The target is a DUF3800 domain-containing protein from Microbispora, possibly just one domain of it, and the binder is a 70-residue miniprotein.

Target sequence: MALLAFIDESMRRRSGDAYVYALAAVLLEEHVCAELRERMLGLRVGRSQTIHWRDESPARHVLIAEAVARMPLRAMVVVDIYPENGKAERARRICLDRLLCELSQQKVETVCIETRDQWHDRRDRALVDALRGAGRVERGLRAQWRRSTDEPLLWLADVLVGSVVWWLGGEGESFDIIRQMIEFL

Starting binder: MFKIKKVKNEKDLSPPVRKVYKAFMKEVAKAKPDKMFIPVKPVKVKDPKTGKMIRVIFVKTRGKVYHPAD

This is the structural model for those sequences.
Amino acid sequence: MALLAFIDESMRRRSGDAYVYALAAVLLEEHVCAELRERMLGLRVGRSQTIHWRDESPARHVLIAEAVARMPLRAMVVVDIYPENGKAERARRICLDRLLCELSQQKVETVCIETRDQWHDRRDRALVDALRGAGRVERGLRAQWRRSTDEPLLWLADVLVGSVVWWLGGEGESFDIIRQMIEFL
Amino acid sequence: MFKIKKVKNEKDLSPPVRKVYKAFMKEVAKAKPDKMFIPVKPVKVKDPKTGKMIRVIFVKTRGKVYHPAD
Repeated sequence: MALLAFIDESMRRRSGDAYVYALAAVLLEEHVCAELRERMLGLRVGRSQTIHWRDESPARHVLIAEAVARMPLRAMVVVDIYPENGKAERARRICLDRLLCELSQQKVETVCIETRDQWHDRRDRALVDALRGAGRVERGLRAQWRRSTDEPLLWLADVLVGSVVWWLGGEGESFDIIRQMIEFL
Repeated sequence: MFKIKKVKNEKDLSPPVRKVYKAFMKEVAKAKPDKMFIPVKPVKVKDPKTGKMIRVIFVKTRGKVYHPAD
């Protein structure tokens, strides 16, 4: 059965000595994806088209985390903490490098990454190509960039990585609910 | 608002917080060499200066150790 990964980022502006950058991958077998998309769609409230962790209330964070905790999934999260403003792309490159190598070792066939814009997505593609060329990632690993509005499973990744970044900012209630499904790299 | 602060010297930590730090560093020593991010569960300790219970967390990433502080 094909294994897929859905990847999203979260970051936090300067707090104390540092900035935080994090990526999560949600690893799913292809056959469960349709059901989990439906469950993520069902978690929306009002007229919202998506779930965005940063836009949800603390009460919604707990409700969403409780629903996610019942899903048959596992996640991998990588975090970088760094001292200099303006270094988020460097942090992303470091985190994405580590994450892609691990996903390849796990035999993930396709990674789905939330699209940002043409310039940033080209940098992501260049990293994937370089890792394939160096033999650090399987040549058969496919990468796709999708908009959050087009792929509800990206919201699932947003929940996982958002809970981690909120926890590092002192709001750990939701992270405590889902932490057993997270492997830190 | 929580701030993330780098641990520069363990002697800068109060004795009960330093005990948590030392336990964390034992877990760090067990981790695989390629592990990038290591957290532990928050631990509540009594702050000797205020008498209040405080939540203590340590994390390590890319060779540096941090804790939330305020």

The site combines strand residues Val78 to Ile81 and Phe184, helical residues Ile94, Trp167 and Leu168, and a loop around Ser15. Much of it is hydrophobic, with charge supplied by Asp80, Arg98 and Arg179. All structures and binding changes here come from computational prediction, not measurement. Each design is built on the reference, the best binder so far, and compared with it.

## Design 1: K3R+K35G

K3R+K35G is predicted to be harmful. In the starting binder, Lys3 on the first strand rests against target Gly16, and loop residue Lys35 hydrogen-bonds to the backbone of target Phe184. Glycine has no side chain to make that bond, but the variant cannot be placed reliably, and neither change can be blamed alone.

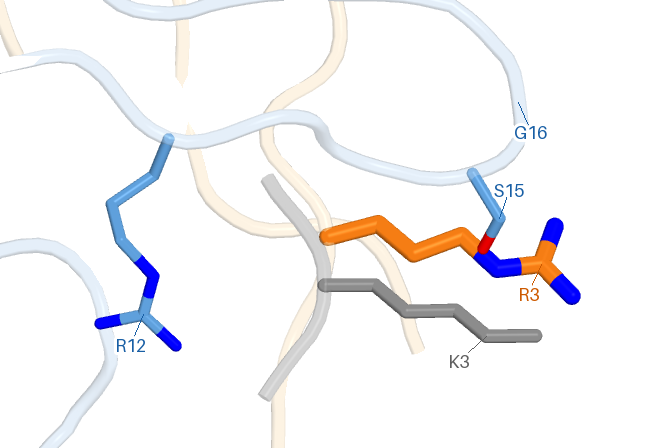
K3R beside target Arg12, Ser15 and Gly16, with the old side chain gray, the new one orange and target residues blue. The close-ups each come from a single predicted structure, whose polar contacts are dashed; some don't hold up in repeat predictions, and the text doesn't count them.

## Design 2: M36T

Predicted affinity is about the same with M36T, so the reference stands. Met36 reaches from a binder loop to target Val78, Asp80, Ile94 and Arg98. The shorter threonine gives up that packing but hydrogen-bonds to the backbone of target Leu185, suggesting that methionine's bulk is dispensable.

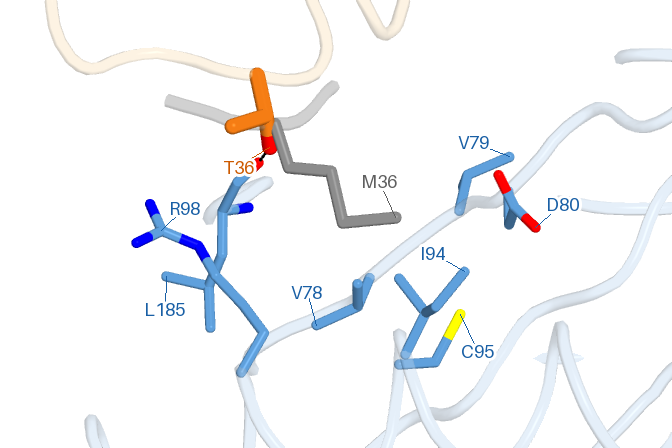
M36T among target Val78, Asp80, Ile94, Arg98 and Leu185.

## Design 3: T61L

T61L lowers predicted affinity. Thr61, on the binder's third strand, hydrogen-bonds to the backbone of target Val79 and lies against Ile81. Leucine is larger and lacks the hydroxyl, which may be why no dependable binding arrangement emerges.

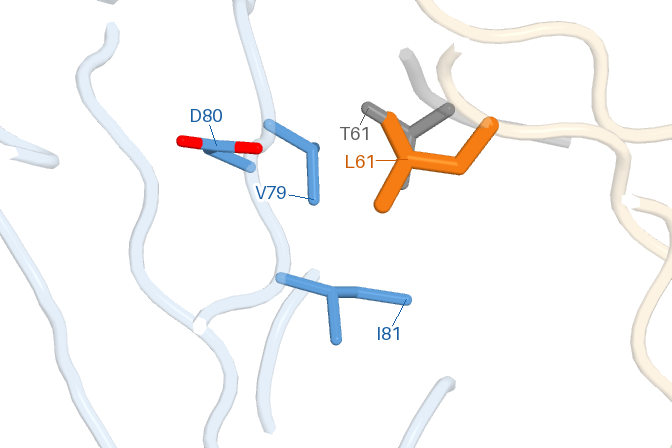
T61L with target Val79, Asp80 and Ile81.

## Design 4: R62D

The charge reversal R62D is predicted to be harmful. Binder loop residue Arg62 forms a salt bridge with target Asp80 and touches Ile94, although it also sits near the target's Arg90. The variant's placement is uncertain, but repulsion between the new aspartate and Asp80 is a plausible cause.

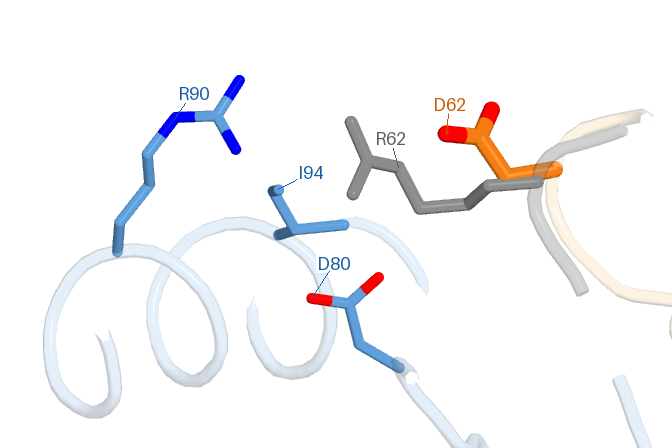
R62D with target Asp80, Arg90 and Ile94.

## Design 5: M36N+F37S+K64N

With M36N+F37S+K64N, predicted affinity is lower. Binder Phe37 nestles among target Val79, Trp167, Leu168 and Phe184, whereas Lys64 on the fourth strand has no lasting contact. Since position 36 tolerates threonine, I suspect the lost aromatic ring, but the changes come together and yield no trustworthy complex.

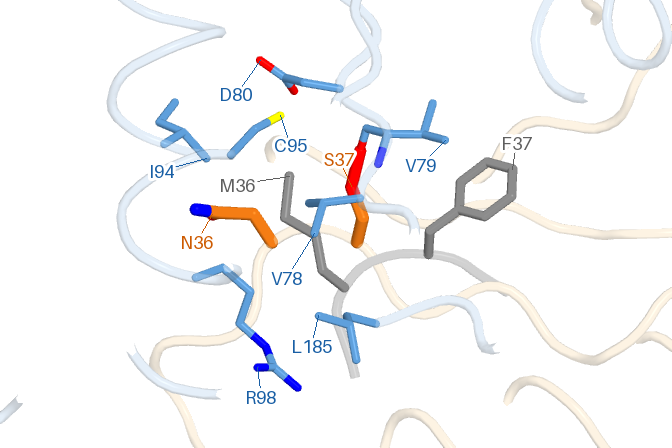
M36N+F37S near target Val78, Val79, Asp80, Ile94 and Leu185.

## Design 6: V59A+T61L

V59A+T61L is predicted to be harmful. Val59, on the binder's third strand, only grazes target Ile81, Trp167 and Leu168. Trimming it does not rescue Leu61, and the binder again lacks a reliable placement.

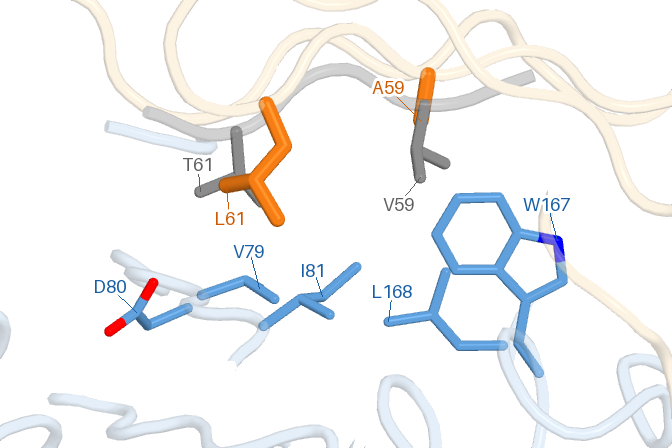
V59A+T61L with target Val79, Asp80, Ile81, Trp167 and Leu168.

## Design 7: D34G

D34G gives much higher predicted affinity and becomes the reference. Either residue at this loop position merely brushes target Arg98, and the one gain, binder Phe2 against target Leu168, hardly explains so large an effect. Glycine may let the loop carrying Met36 and Phe37 settle more comfortably.

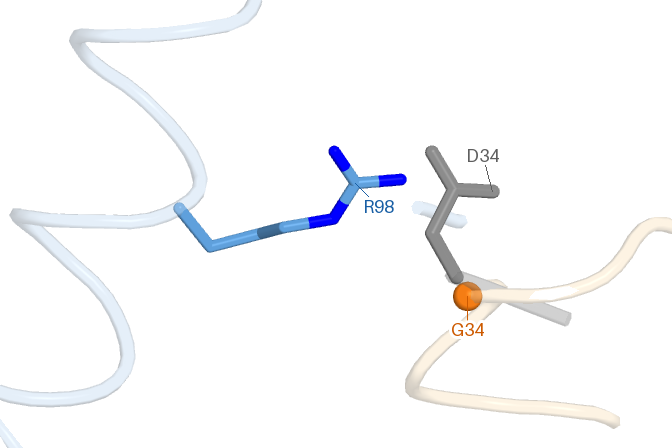
D34G beside target Arg98.

## Design 8: I57R

I57R is predicted to be harmful and is not kept. Ile57, on the binder's third strand, lies against target Trp167. Arginine instead hydrogen-bonds to the backbone of Trp167 and Leu168, apparently a poor exchange for hydrophobic contact in this setting.

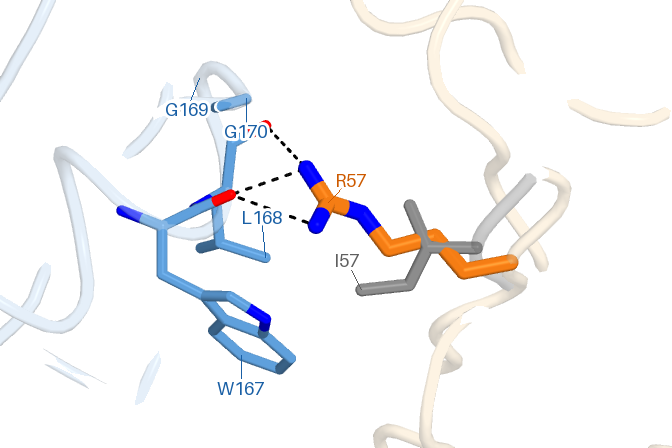
I57R with target Trp167, Leu168, Gly169 and Gly170.

## Design 9: V40S+R62N

V40S+R62N is predicted to be very helpful, and both changes carry forward. Binder loop residue Val40 scarcely reaches target Trp167, while Ser40 uses its backbone to hydrogen-bond to target Arg179. Asn62 replaces the salt bridge to target Asp80 with a hydrogen bond and removes a positive charge near Arg90. Either change could account for the gain.

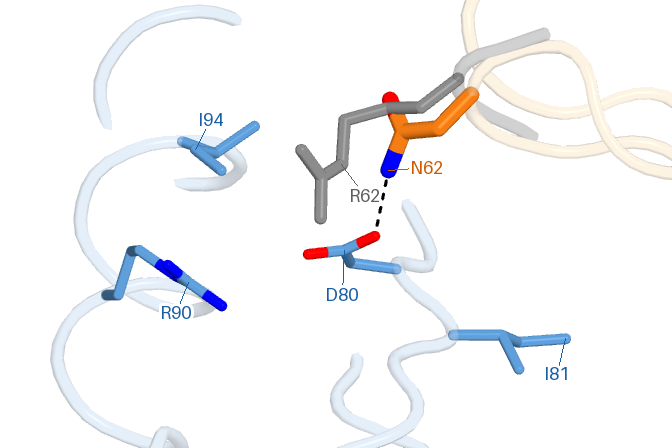
R62N with target Asp80, Ile81, Arg90 and Ile94.

## Design 10: I57R

On the updated reference, I57R makes predicted affinity much lower. Arginine keeps contact with target Trp167, reaches Phe175 and pairs with Asp176, but also approaches the positive Arg179. The binder shifts, and its Phe2 and Lys35 lose hydrogen bonds to target Gly169 and Phe184. The new contacts seem not to repay the repulsion and displacement.

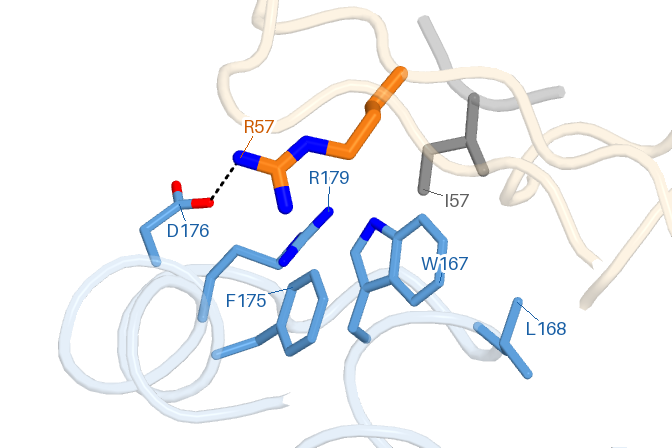
I57R among target Trp167, Leu168, Phe175, Asp176 and Arg179.

## Design 11: K41D+I57R+P68L

Predicted affinity is higher with K41D+I57R+P68L, which becomes the reference. Binder loop residue Lys41 hardly meets target Arg179, whereas Asp41 forms a salt bridge with it and hydrogen-bonds to Trp167. Arg57 now lies against target Trp167 and Leu168 while bonding to the Trp167 backbone. On the fourth strand, Leu68 touches target Leu168 less than proline does. Asp41 may make Arg57 acceptable by offsetting nearby positive charge, though no variant isolates this.

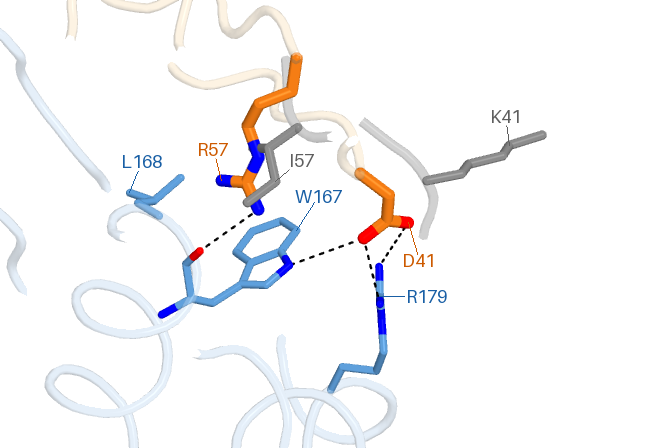
K41D+I57R with target Trp167, Leu168 and Arg179.

## Design 12: S40A+R57M+T61S

S40A+R57M+T61S is predicted to be harmful. The binder docks differently: its Ala40 backbone bonds to target Arg14, Met57 leaves target Trp167 and Leu168, and Ser61 engages Trp167 instead of the target's Val79 strand. With so much rearranged, no single change can be held responsible.

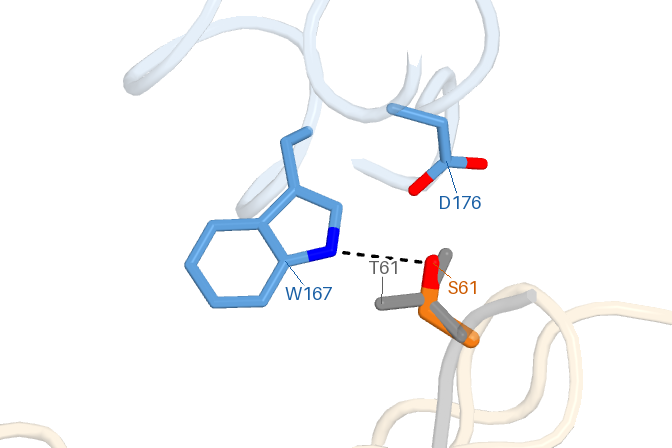
T61S near target Trp167 and Asp176, with the old binder laid onto the new pose.

## Design 13: T61D+N62R

T61D+N62R is predicted to be harmless, leaving the reference in place. Asp61 bonds to the backbone of target Ile81 instead of Val79, but brings negative charge near Asp80. Arg62 regains both its salt bridge to target Asp80 and its proximity to Arg90. The gains and costs may cancel.

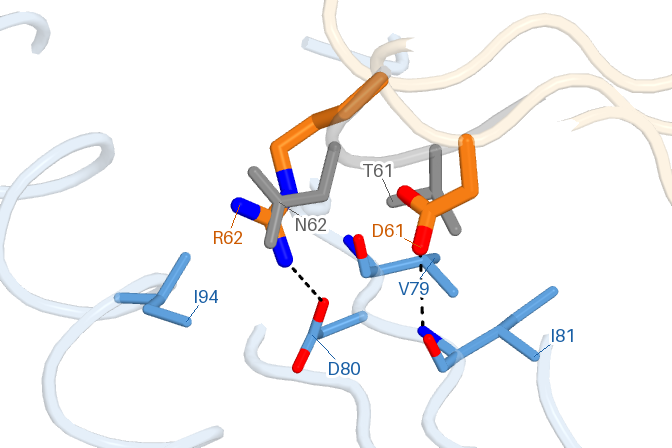
T61D+N62R with target Val79, Asp80, Ile81 and Ile94.

## Design 14: F2Y

F2Y leaves predicted affinity essentially unchanged and is not adopted. Near the binder's N terminus, both residues hydrogen-bond to target Ser15 and Gly169 and touch Gly170. Those bonds use the binder's backbone, which probably explains the indifference to an added hydroxyl.

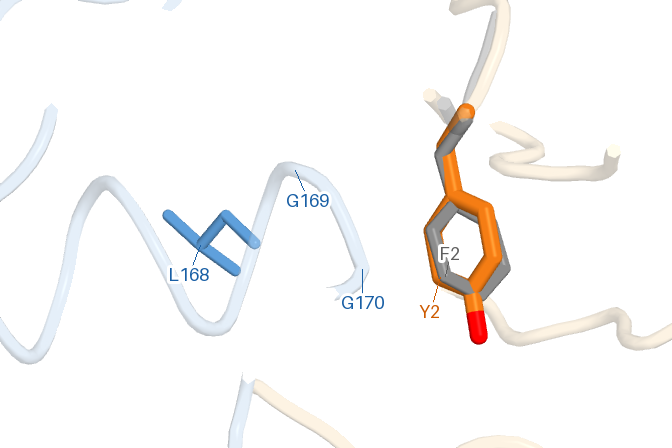
F2Y beside target Leu168, Gly169 and Gly170.

## Design 15: G34E+D41I+R55E

Predicted affinity is lower with G34E+D41I+R55E. Glu34 gains a backbone hydrogen bond to target Arg98 but gives up glycine's flexibility. Ile41 loses the polar links to target Trp167 and Arg179, and Glu55, on the third strand, loses a faint contact with target Gly170. Positions 34 and 41 are the likelier causes, although their effects cannot be separated.

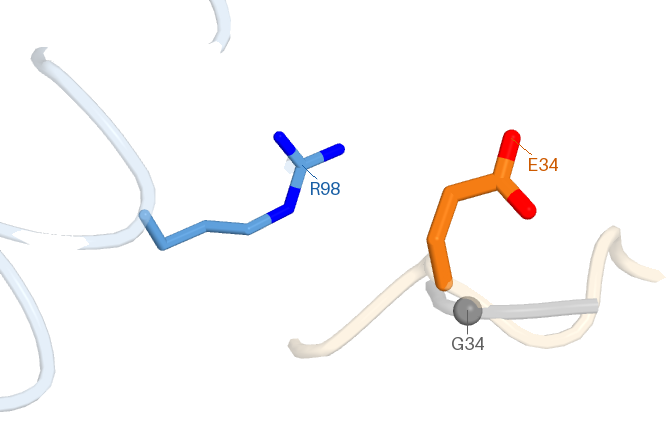
G34E beside target Arg98.

## Design 16: R57M

R57M is predicted to be harmless, and the reference keeps arginine. Methionine loses the hydrogen bond to target Trp167 and the contact with Leu168, yet still lies against the tryptophan. Arginine therefore looks unnecessary here, and R57M alone does not explain design 12.

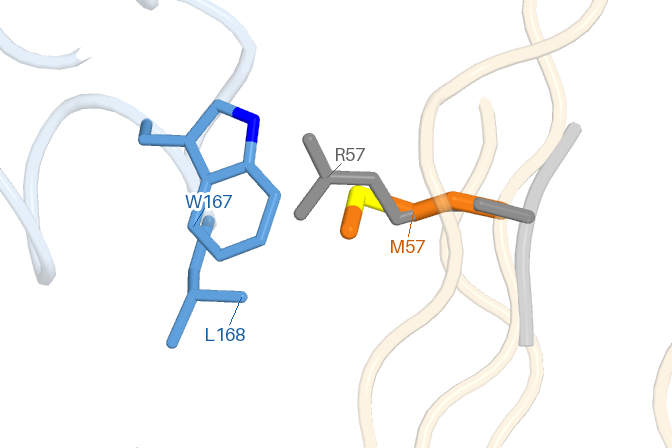
R57M with target Trp167 and Leu168.

## The final binder and its interface

The best binder is design 11, carrying D34G+V40S+K41D+I57R+R62N+P68L. Its interface is confidently modelled, and its predicted affinity is much higher than the starting binder's.

Final sequence: MFKIKKVKNEKDLSPPVRKVYKAFMKEVAKAKPGKMFIPSDPVKVKDPKTGKMIRVRFVKTNGKVYHLAD

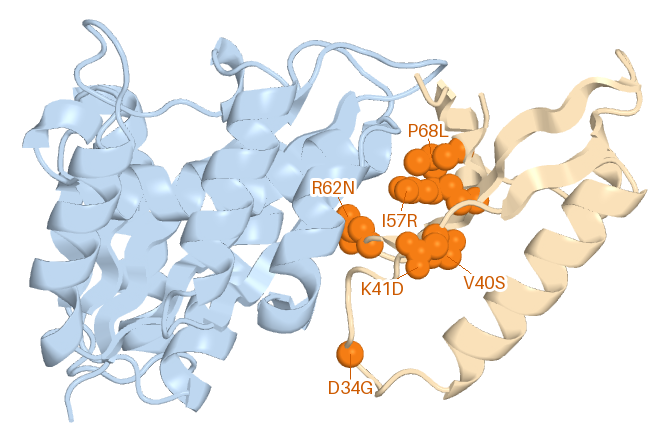
The final complex, with the target pale blue, the binder pale orange and side chains that differ from the start as orange spheres.

The predictions favor a binder that covers target Trp167, Leu168 and Phe184 with hydrophobic groups, here Phe37 and Pro39, while backbone hydrogen bonds from positions 2 and 4 hold the target's Ser15 loop. They favor glycine at 34 and a side chain at 61 that can bond to the backbone of the target's Val79 strand, as threonine does. Ser40 with a neutral, polar Asn62 does well, as does Asp41 facing target Arg179, though each is supported only in combination.

Position 57 suits a side chain that lies against target Trp167. Methionine and arginine both serve in the final setting, but arginine is disfavored when introduced alone, with Lys41 still present. Tyrosine at 2 and threonine at 36 are tolerated. The predictions argue against leucine at 61, aspartate at 62 and, less certainly, removing the aromatic ring at 37.